# Tuning a nanobody against a ClpA/ClpB-like protein

The starting design is a nanobody that lays its CDR2 and CDR3 loops across a helix near the N-terminus of its target, a ClpA/ClpB-like protein from Actinomycetota. All structures here are computed, and every statement about binding is a prediction drawn from those models, not a measurement.

Target sequence: MFERFTDRARRVVVLAQEQARQMNHNYIGTEHILLGLIAEGEGIAAQVLHDLEIELTAMRADVEQIIGRGKQEPAGYIPFTPRAKKVLEMSHMEAVQLGHSYIGTEHVLLGLVIEHEGVGAQVLERRGAALEDLRARILARLGQRPTVSDEAAGPAQAVIHSLEEENRLLRKEIDRLRRILAYPPLDGQLSDRRLPGESGHE

Starting nanobody: QVQLQESGGGLVQPGGSLRLSCIASGRTFSLQDMGWFRQVPGKERTFVSGILLGSDYTYYVNSVKGRFTISRDRAKNTVYLQMNSLKPEDTAVYYCAAAEELFDFDYWGQGTQVTVSS

This is the structural model for those sequences.
């Protein structure tokens, strides 16, 4: 799910978990993803939200008013809600539609707004942040050669990181396919089998 | 494949300090995240701290914030957990963990015992 995320977008996901933990929630909802975007503070999504005067303290208060706090801090990892997973999937689709090989904070914000039914989108709308305005602001900043490359050294390191992520994914897929081709499913065990002669006799 | 080797556990008095190390070897280029978990006998393994390997961004469970510090030496493929102001409730087996996808920890060390008692 996160293999094409930039370092900054991954930081947003970690911040979303931290926000859920601070509120004693045992789930990561769209509201926590929004709080993570604001808390990250430096990416294109954070810049857009800041231009709209959306501040972390005020937004946490709005979120707490709607969903409350839990009773105790979760002990382990905190799972995403189905709606939050849908936001992350829509973030991937937005990156593809824009011709990007990476998923940045801007794509996560677009995914949140396009999903539009979760608490995160509702709180944004209460603050007067219309989807089309947010999308236009994001696209304008992307056209303005963004100050965020997700790396300190600028766009070249962001591209290098994205290529390293794609390389990792491709290697995992090659290893998976090699196992399938090396061992045919004769008795229901795929991982330890290979096809006679189809492995290329390696 | 990624292999994790922990070290640095032991017995320490309350208020004391201890530093855990975790050396990663193998296909470490593919790792996105590393962290520390702990387990008290008879209870579920719980998260302690993590570090994003791309940016060195660190994160912690609330009970260890301000006392524990996770850090990394990129040249040695080593992650550290500096544990200060240790309390008896920190007594556990500490596990290093690594993930190729964020939060999906597939690689684990053997565990190292940390005991805090007077």
């Amino acid at each position: 799910m996160f293999e094409r995320f930039t370092d900054r977008a991954r930081r947003v996901v970690v911040l979303a978990q931290e926000q859920a933990r601070q509120m004693n929630h045992n789930y990561i909802g769209t509201e926590h993803i929004l709080l993570g975007l604001i808390a990250e503070g430096e990416g294109i999504a954070a810049q857009v939200l800041h231009d709209l005067e959306i501040e972390l303290t005020a937004m946490r208060a709005d979120v707490e008013q709607i969903i409350g706090r839990g009773k105790q801090e979760p002990a382990g990892y905190i799972p995403f809600t189905p709606r939050a997973k849908k936001v992350l999937e829509m973030s991937h689709m937005e990156a593809v539609q824009l011709g990007h090989s990476y998923i940045g904070t801007e794509h996560v914000l677009l995914g949140l707004v396009i999903e539009h039914e979760g608490v995160g989108a509702q709180v944004l709308e209460r603050r007067g942040a219309a989807l089309e305005d947010l999308r236009a602001r994001i696209l304008a900043r992307l056209g303005q050669r963004p100050t965020v490359s997700d790396e300190a050294a600028g766009p070249a390191q962001a591209v290098i990181h994205s290529l390293e992520e794609e390389n990792r994914l491709l290697r995992k897929e090659i290893d998976r396919l090699r196992r399938i081709l090396a061992y045919p499913p004769l008795d229901g065990q795929l991982s330890d089998r290979r096809l006679p002669g189809e492995s290329g006799h390696e | 494949q990624v292999q994790l080797q922990e070290s640095g556990g032991g017995l320490v008095q309350p208020g004391g300090s201890l530093r855990l190390s975790c050396i990663a070897s193998g296909r470490t280029f593919s790792l996105q995240d590393m962290g520390w978990f702990r387990q008290v006998p008879g209870k579920e393994r719980t998260f302690v701290s993590g570090i994003l390997l791309g940016s060195d961004y660190t994160y912690y469970v609330n009970s260890v914030k301000g006392r524990f510090t996770i850090s990394r030496d990129r040249a040695k493929n080593t992650v550290y957990l500096q544990m200060n102001s240790l309390k008896p409730e920190d007594t556990a087996v500490y596990y290093c963990a690594a993930a190729e996808e964020l939060f999906d920890f597939d690689y684990w060390g053997q565990g190292t015992q940390v005991t805090v008692s007077s």

Numbering runs sequentially along each chain, not by an antibody scheme. The target helix presents hydrophobic Val13 and Val14 among charged Asp7, Arg10, Arg11 and Glu18. The binder's Leu52, Tyr57 and Tyr59 in CDR2, and Leu102 and Phe103 in CDR3, converge on Val14. The framework reaches the target loop around Ala75, while Arg27 in CDR1 forms a salt bridge with target Asp175.

Each variant mutates the binder and is compared with the best design so far.

## The CDR2 aromatics

The first variant combines Y57R and T58N. Tyr57 lies against target Arg11 and Val14, while Thr58 only grazes Glu18. The predicted effect is to reduce binding. No reliable pose emerges, perhaps because arginine replaces a flat ring with a positive charge beside target Arg11.

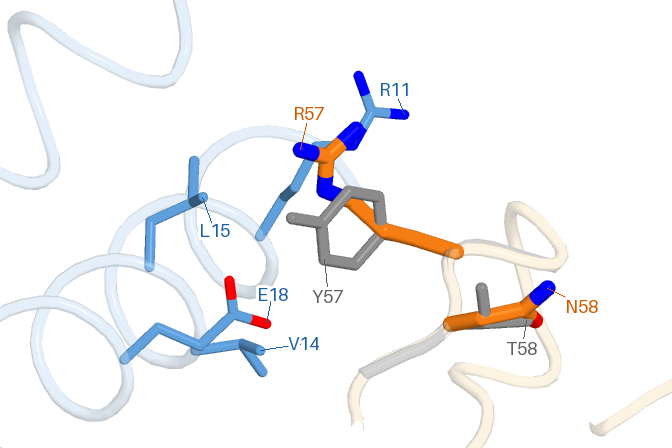
Y57R and T58N overlaid on the earlier pose near Arg11, Val14, Leu15 and Glu18, with old side chains gray, new ones orange and target residues blue. The close-ups each come from a single predicted structure, whose polar contacts are dashed; the discussion ignores those that don't recur across predictions.

Next come F29L and Y59G. Phe29 has no lasting target contact, whereas Tyr59 covers target Val14 and Glu18. With these mutations, the binder is expected to bind less tightly. Its placement becomes uncertain, plausibly because glycine removes the ring and loosens the backbone.

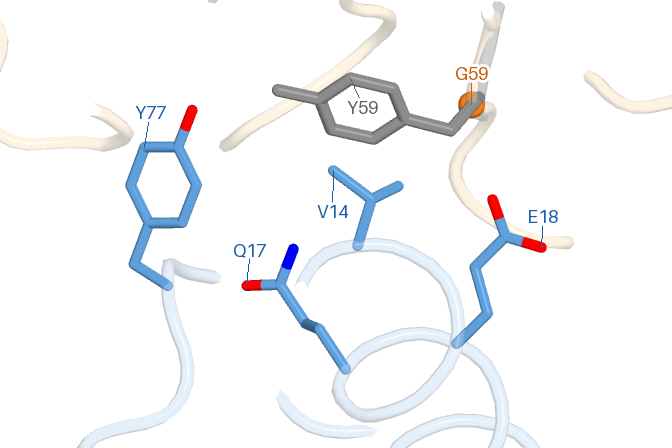
Y59G overlaid on the earlier pose near target Val14, Gln17, Glu18 and Tyr77.

## CDR3 and the loops around it

L102Y alters a leucine nestled among target Phe2, Arg10, Val13 and Val14, and F105L a residue with no steady contact. The pair is classed as affinity-reducing in the prediction. The model finds no convincing complex, and tyrosine may be too bulky for the leucine's niche.

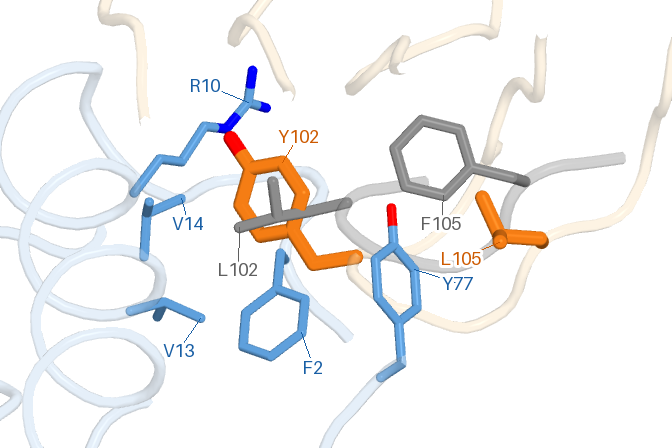
L102Y and F105L with target Phe2, Arg10, Val13, Val14 and Tyr77.

Another variant joins S30A, S55T, Y57S and L102P. Ser30 brushes target Arg168, Ser55 rests on Asp7, and Tyr57 and Leu102 both meet Val14. Together the substitutions lower predicted affinity and leave the pose unresolved. Losing two large side chains from the hydrophobic patch is a likely cause.

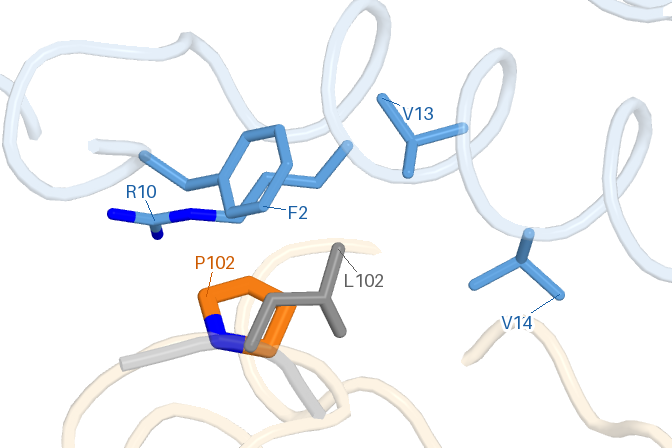
L102P overlaid on the earlier pose near target Phe2, Arg10, Val13 and Val14.

L102V and F103H change neighbors that share target Val13 and Val14, with Phe103 also reaching Gln17 and Tyr77. Their modelled effect is to weaken binding, and no dependable pose results. Valine is shorter and histidine more polar, so both may cover the target's valines less well.

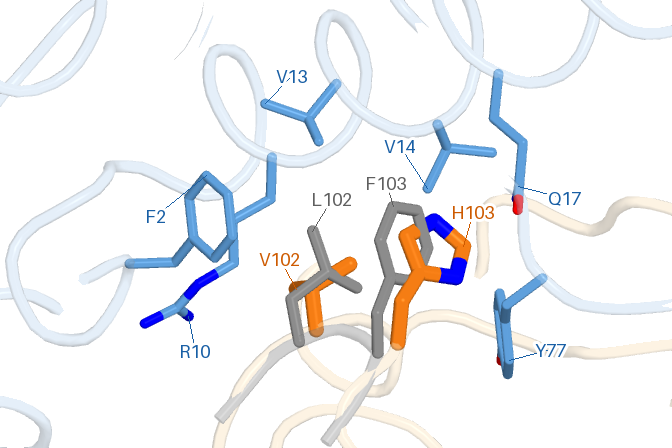
L102V and F103H overlaid on the earlier pose near target Phe2, Val13, Val14, Gln17 and Tyr77.

S30D and E101F follow. Ser30 sits at the fringe by target Arg168, and Glu101 hydrogen-bonds to the backbone of target Met1 and Phe2. The binder is expected to hold less tightly, and it does not settle into a clear position. Phenylalanine cannot make those side-chain hydrogen bonds, which may contribute.

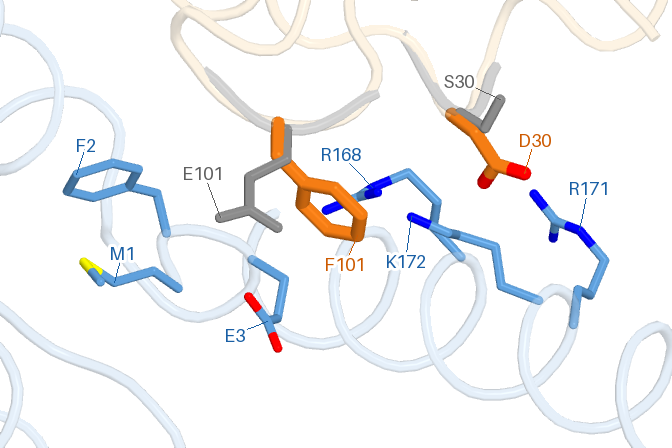
S30D and E101F overlaid on the earlier pose near target Met1, Phe2, Glu3 and Arg168.

F29R and D33H replace CDR1 residues that have no consistent target contact. The prediction classes this variant as affinity-reducing, with no trustworthy pose. The contacts do not explain why, though these residues might support the loop's shape.

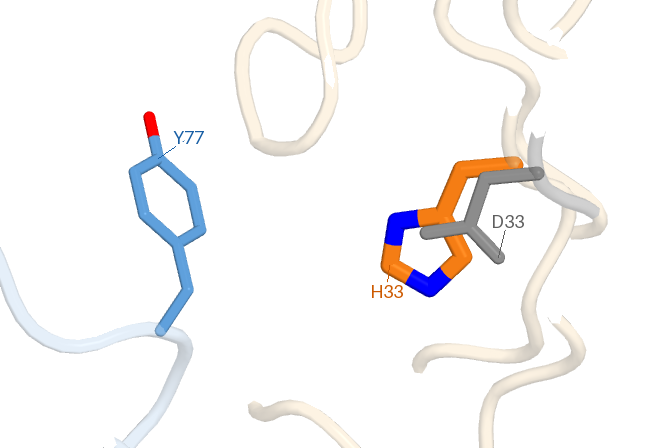
D33H with target Tyr77.

## CDR2 beside the target's Asp7 and Arg11

S55L and Y57F change the serine against target Asp7 and the tyrosine against Arg11 and Val14. The substitutions reduce predicted affinity, and the docking is uncertain. Leucine may be a poor match for the charged surface around position 55.

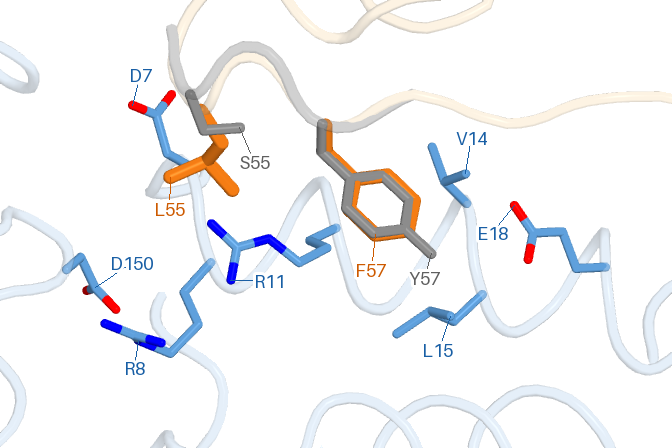
S55L and Y57F overlaid on the earlier pose near target Asp7, Arg11, Val14 and Leu15.

S55D and Y57F alter the same residues, with the same starting contacts. The predicted effect is to improve binding greatly. Asp55 forms a salt bridge with target Arg11, and Phe57 packs against Arg11, Val14 and now Leu15. This variant differs from the previous one only at position 55, so aspartate is clearly favored over leucine, probably for its charge. It becomes the best design so far, and both mutations carry forward.

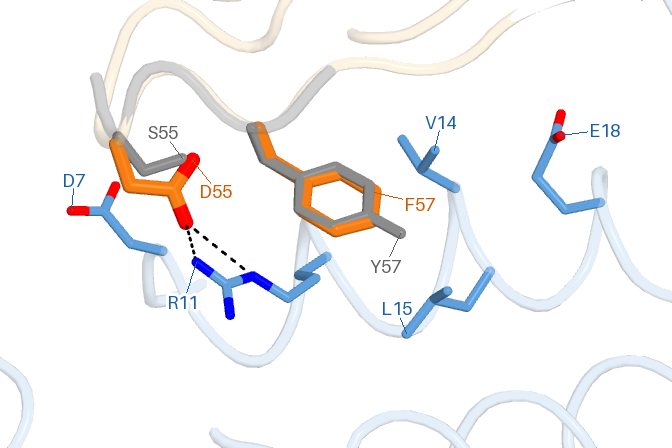
S55D and Y57F with target Asp7, Arg11, Val14, Leu15 and Glu18.

## Where CDR2 and CDR3 meet the helix

The next variant carries G54R, F57Q, E101F and F105S. Gly54 skims target Asp7, and Phe57 covers Arg11, Val14 and Leu15. Glu101 bonds to the target's Met1 backbone near the like-charged Glu3, while Phe105 has no stable contact. Binding is expected to be much weaker, and no clear pose forms. Loss of the ring at 57 is one plausible cause among several.

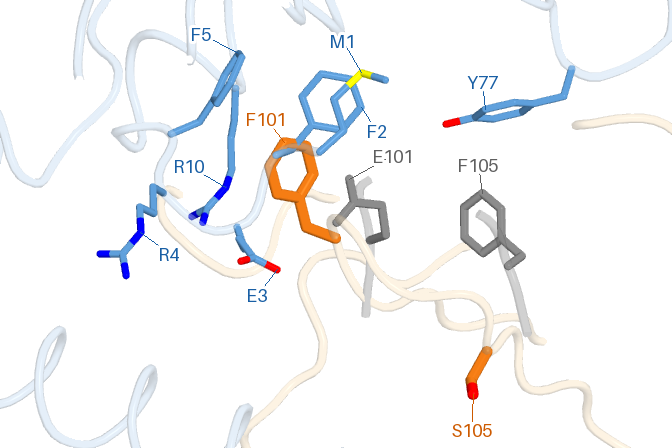
E101F and F105S overlaid on the earlier pose near target Met1, Phe2, Glu3 and Tyr77.

D55H replaces the partner of target Arg11, and F103K the ring touching target Val13, Val14, Gln17, Tyr77 and Phe80. The prediction is strongly affinity-reducing, without a reliable complex. The variant gives up the salt bridge and puts a charge into a largely hydrophobic site, either of which could be costly.

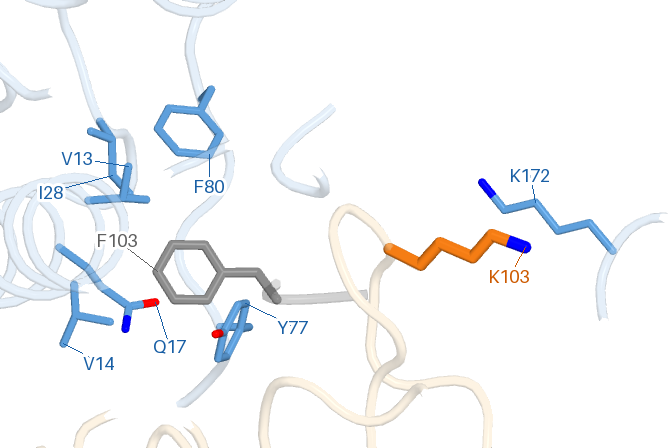
F103K overlaid on the earlier pose near target Val13, Val14, Gln17, Tyr77 and Phe80.

F57Y and F105Y each add a hydroxyl, one to the ring on target Arg11, Val14 and Leu15, the other to a ring with no steady contact. The substitutions enhance predicted affinity. Tyr57 keeps that packing and hydrogen-bonds to target Glu18, while Tyr105 still finds no regular partner. The pose also shifts, costing binder Gln32 its hydrogen bond to target Arg10 and Leu52 its contact with that arginine. The new bond may help, but it cannot be given sole credit. Both mutations join the best design so far.

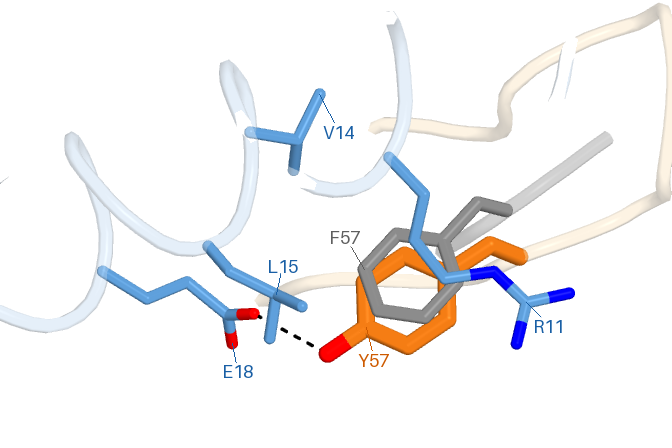
F57Y with target Arg11, Val14, Leu15 and Glu18.

Q32N shortens a residue that bonds to the target's Phe2 backbone and leans on Arg10, while L52D replaces a leucine against target Arg11 and Val14. The modelled effect is a sharp drop in binding, with the pose left in doubt. Although arginines are nearby, burying a carboxylate against Val14 is probably unfavorable.

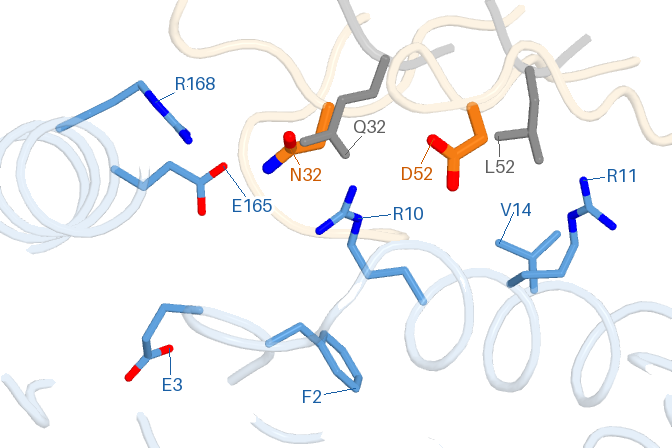
Q32N and L52D with target Phe2, Arg10, Arg11 and Val14.

D33E lengthens a residue without steady contact, and F103I replaces the ring between the target's valines, Gln17, Tyr77 and Phe80. With this pair, the binder is expected to bind more tightly. Glu33 just reaches target Val14, and Ile103 keeps the ring's contacts except Val13.

The pose moves again. Binder Leu52 regains target Arg10 and Asp104 meets target Tyr77, but Asp55 nears the like-charged target Asp7, Gln32 loosens from Arg10, and Tyr57 loses its bond to Glu18. A smaller, still hydrophobic residue at 103 may let the loops reseat, though neither mutation is tested alone. This is now the best design so far.

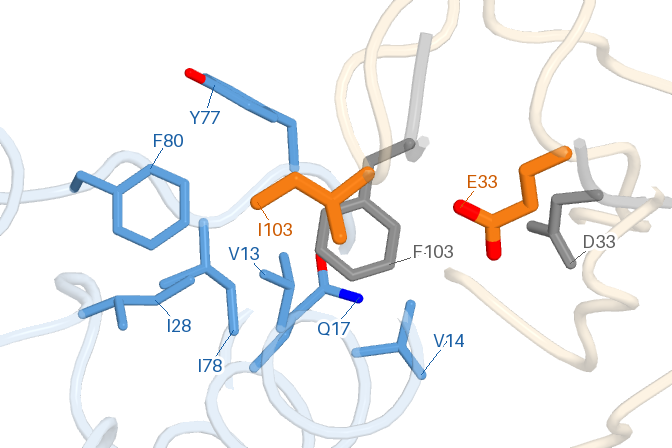
D33E and F103I with target Val13, Val14, Gln17, Tyr77 and Phe80.

## The rim of the interface and CDR2

E33S, Y57G, E101P and D104V come together. Glu33 grazes target Val14, Tyr57 lies on Arg11 and Val14, Glu101 bonds to the Met1 backbone, and Asp104 touches Tyr77. The variant is predicted to be strongly affinity-reducing and has no well-defined pose. Glycine strips away a central ring and proline may distort CDR3, but their effects cannot be separated.

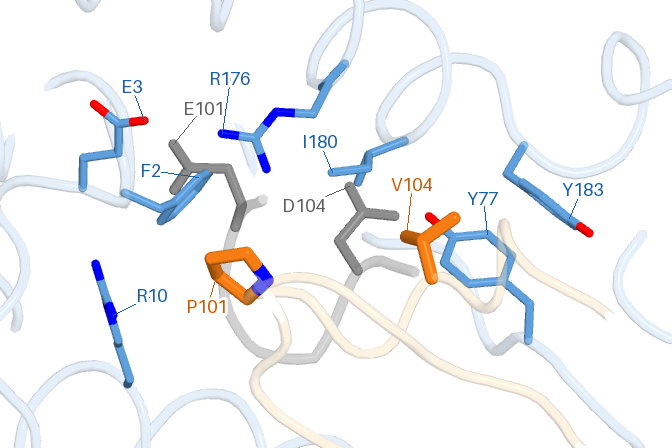
E101P and D104V with target Phe2, Glu3, Arg10 and Tyr77.

D55R reverses the charge of the residue that pairs with target Arg11 and sits against Asp7. It comes with D106T, at a position only brushing target Arg179. The substitutions greatly reduce predicted affinity, and no credible pose remains. Arginine might have suited Asp7, so the result suggests that complementing Arg11 matters more.

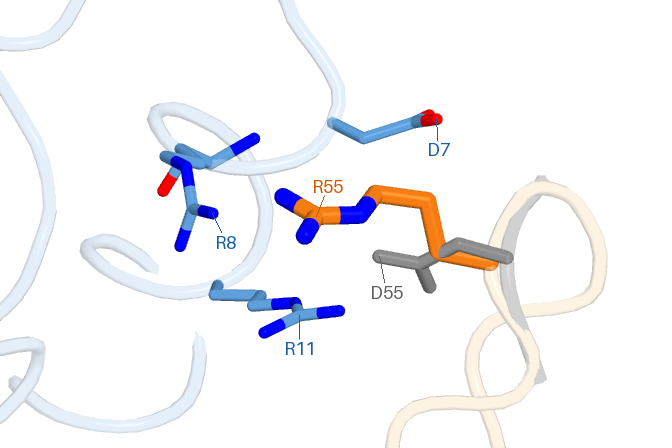
D55R overlaid on the earlier pose near target Asp7, Arg8 and Arg11.

L52D and D55G move an acid along CDR2. Leu52 contacts target Arg10, Arg11 and Val14, and Asp55 holds the salt bridge to Arg11. The predicted effect is to weaken binding severely, leaving the binder without a clear seat. An acid at 52 apparently cannot replace both the leucine's packing and the charge at 55.

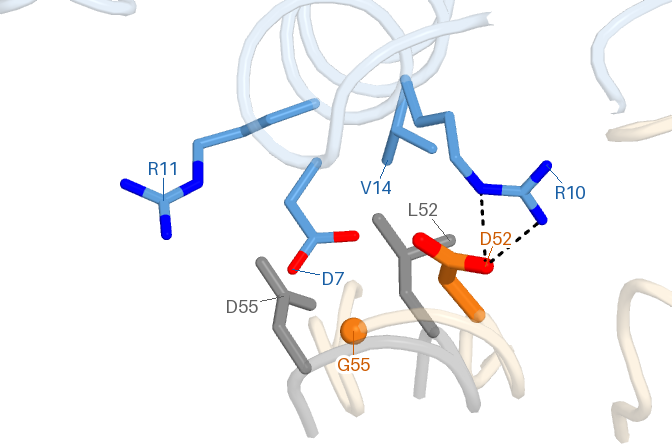
L52D and D55G with target Asp7, Arg10, Arg11 and Val14.

Another variant combines S30R, Q32N, D56G and Y57F. Ser30 and Asp56 have no persistent contacts, Gln32 skims target Phe2, Glu3 and Arg10, and Tyr57 rests on Arg11 and Val14. The binder is expected to bind more tightly. Phe57 adds target Leu15 to its packing, Asn32 grazes Arg10, and Arg30 and Gly56 make no steady contact. With the tyrosine's bond to Glu18 already gone, phenylalanine may lose little, but the contacts only partly explain the gain. All four mutations are kept. Tolerance of Q32N here also suggests that L52D was the problem when those two were paired.

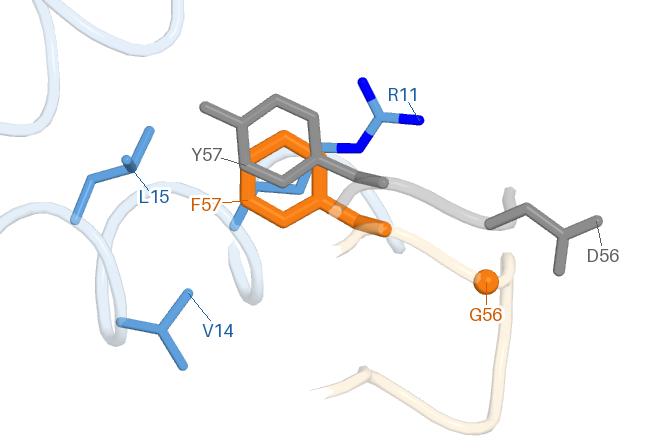
D56G and Y57F with target Arg11, Val14 and Leu15.

## What the target asks of a binder

That last variant is the best overall, with a confidently modelled interface and far stronger predicted binding than the start. It carries S30R, Q32N, D33E, S55D, D56G, Y57F, F103I and F105Y.

Final nanobody: QVQLQESGGGLVQPGGSLRLSCIASGRTFRLNEMGWFRQVPGKERTFVSGILLGDGFTYYVNSVKGRFTISRDRAKNTVYLQMNSLKPEDTAVYYCAAAEELIDYDYWGQGTQVTVSS

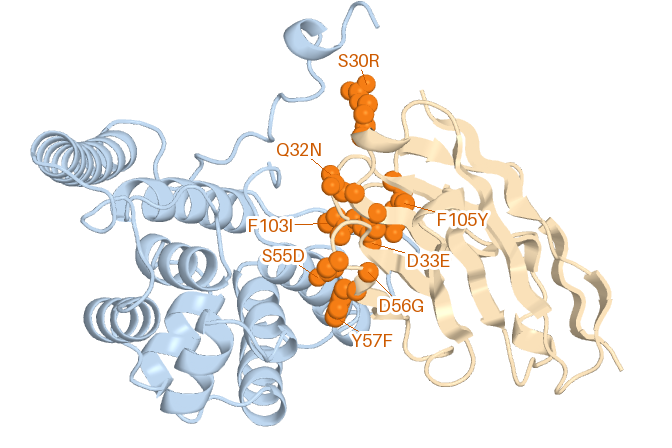
The final complex, with the target pale blue, the binder pale orange and side chains that differ from the start as orange spheres.

The predictions favor hydrophobic cover over target Val14 and its neighbors. In the binder, that means leucine at 52 and 102, tyrosine at 59, and an aromatic ring at 57, where both phenylalanine and tyrosine appear in improved variants. Position 103 suits a nonpolar side chain, such as isoleucine, reaching target Tyr77 and Phe80. The clearest preference is for aspartate at 55, paired with target Arg11 despite the nearby Asp7. Framework Thr46 and Phe47 hold the target's Ala75 loop in both the starting and final models.

Since mutations always came in groups, the warnings are inferences. The predictions disfavor an acid at 52, loss of the ring at 57 or 59, a bulkier or shorter residue at 102, and a polar or charged one at 103. They also disfavor replacing Glu101 with phenylalanine or proline, and giving up the negative charge at 55.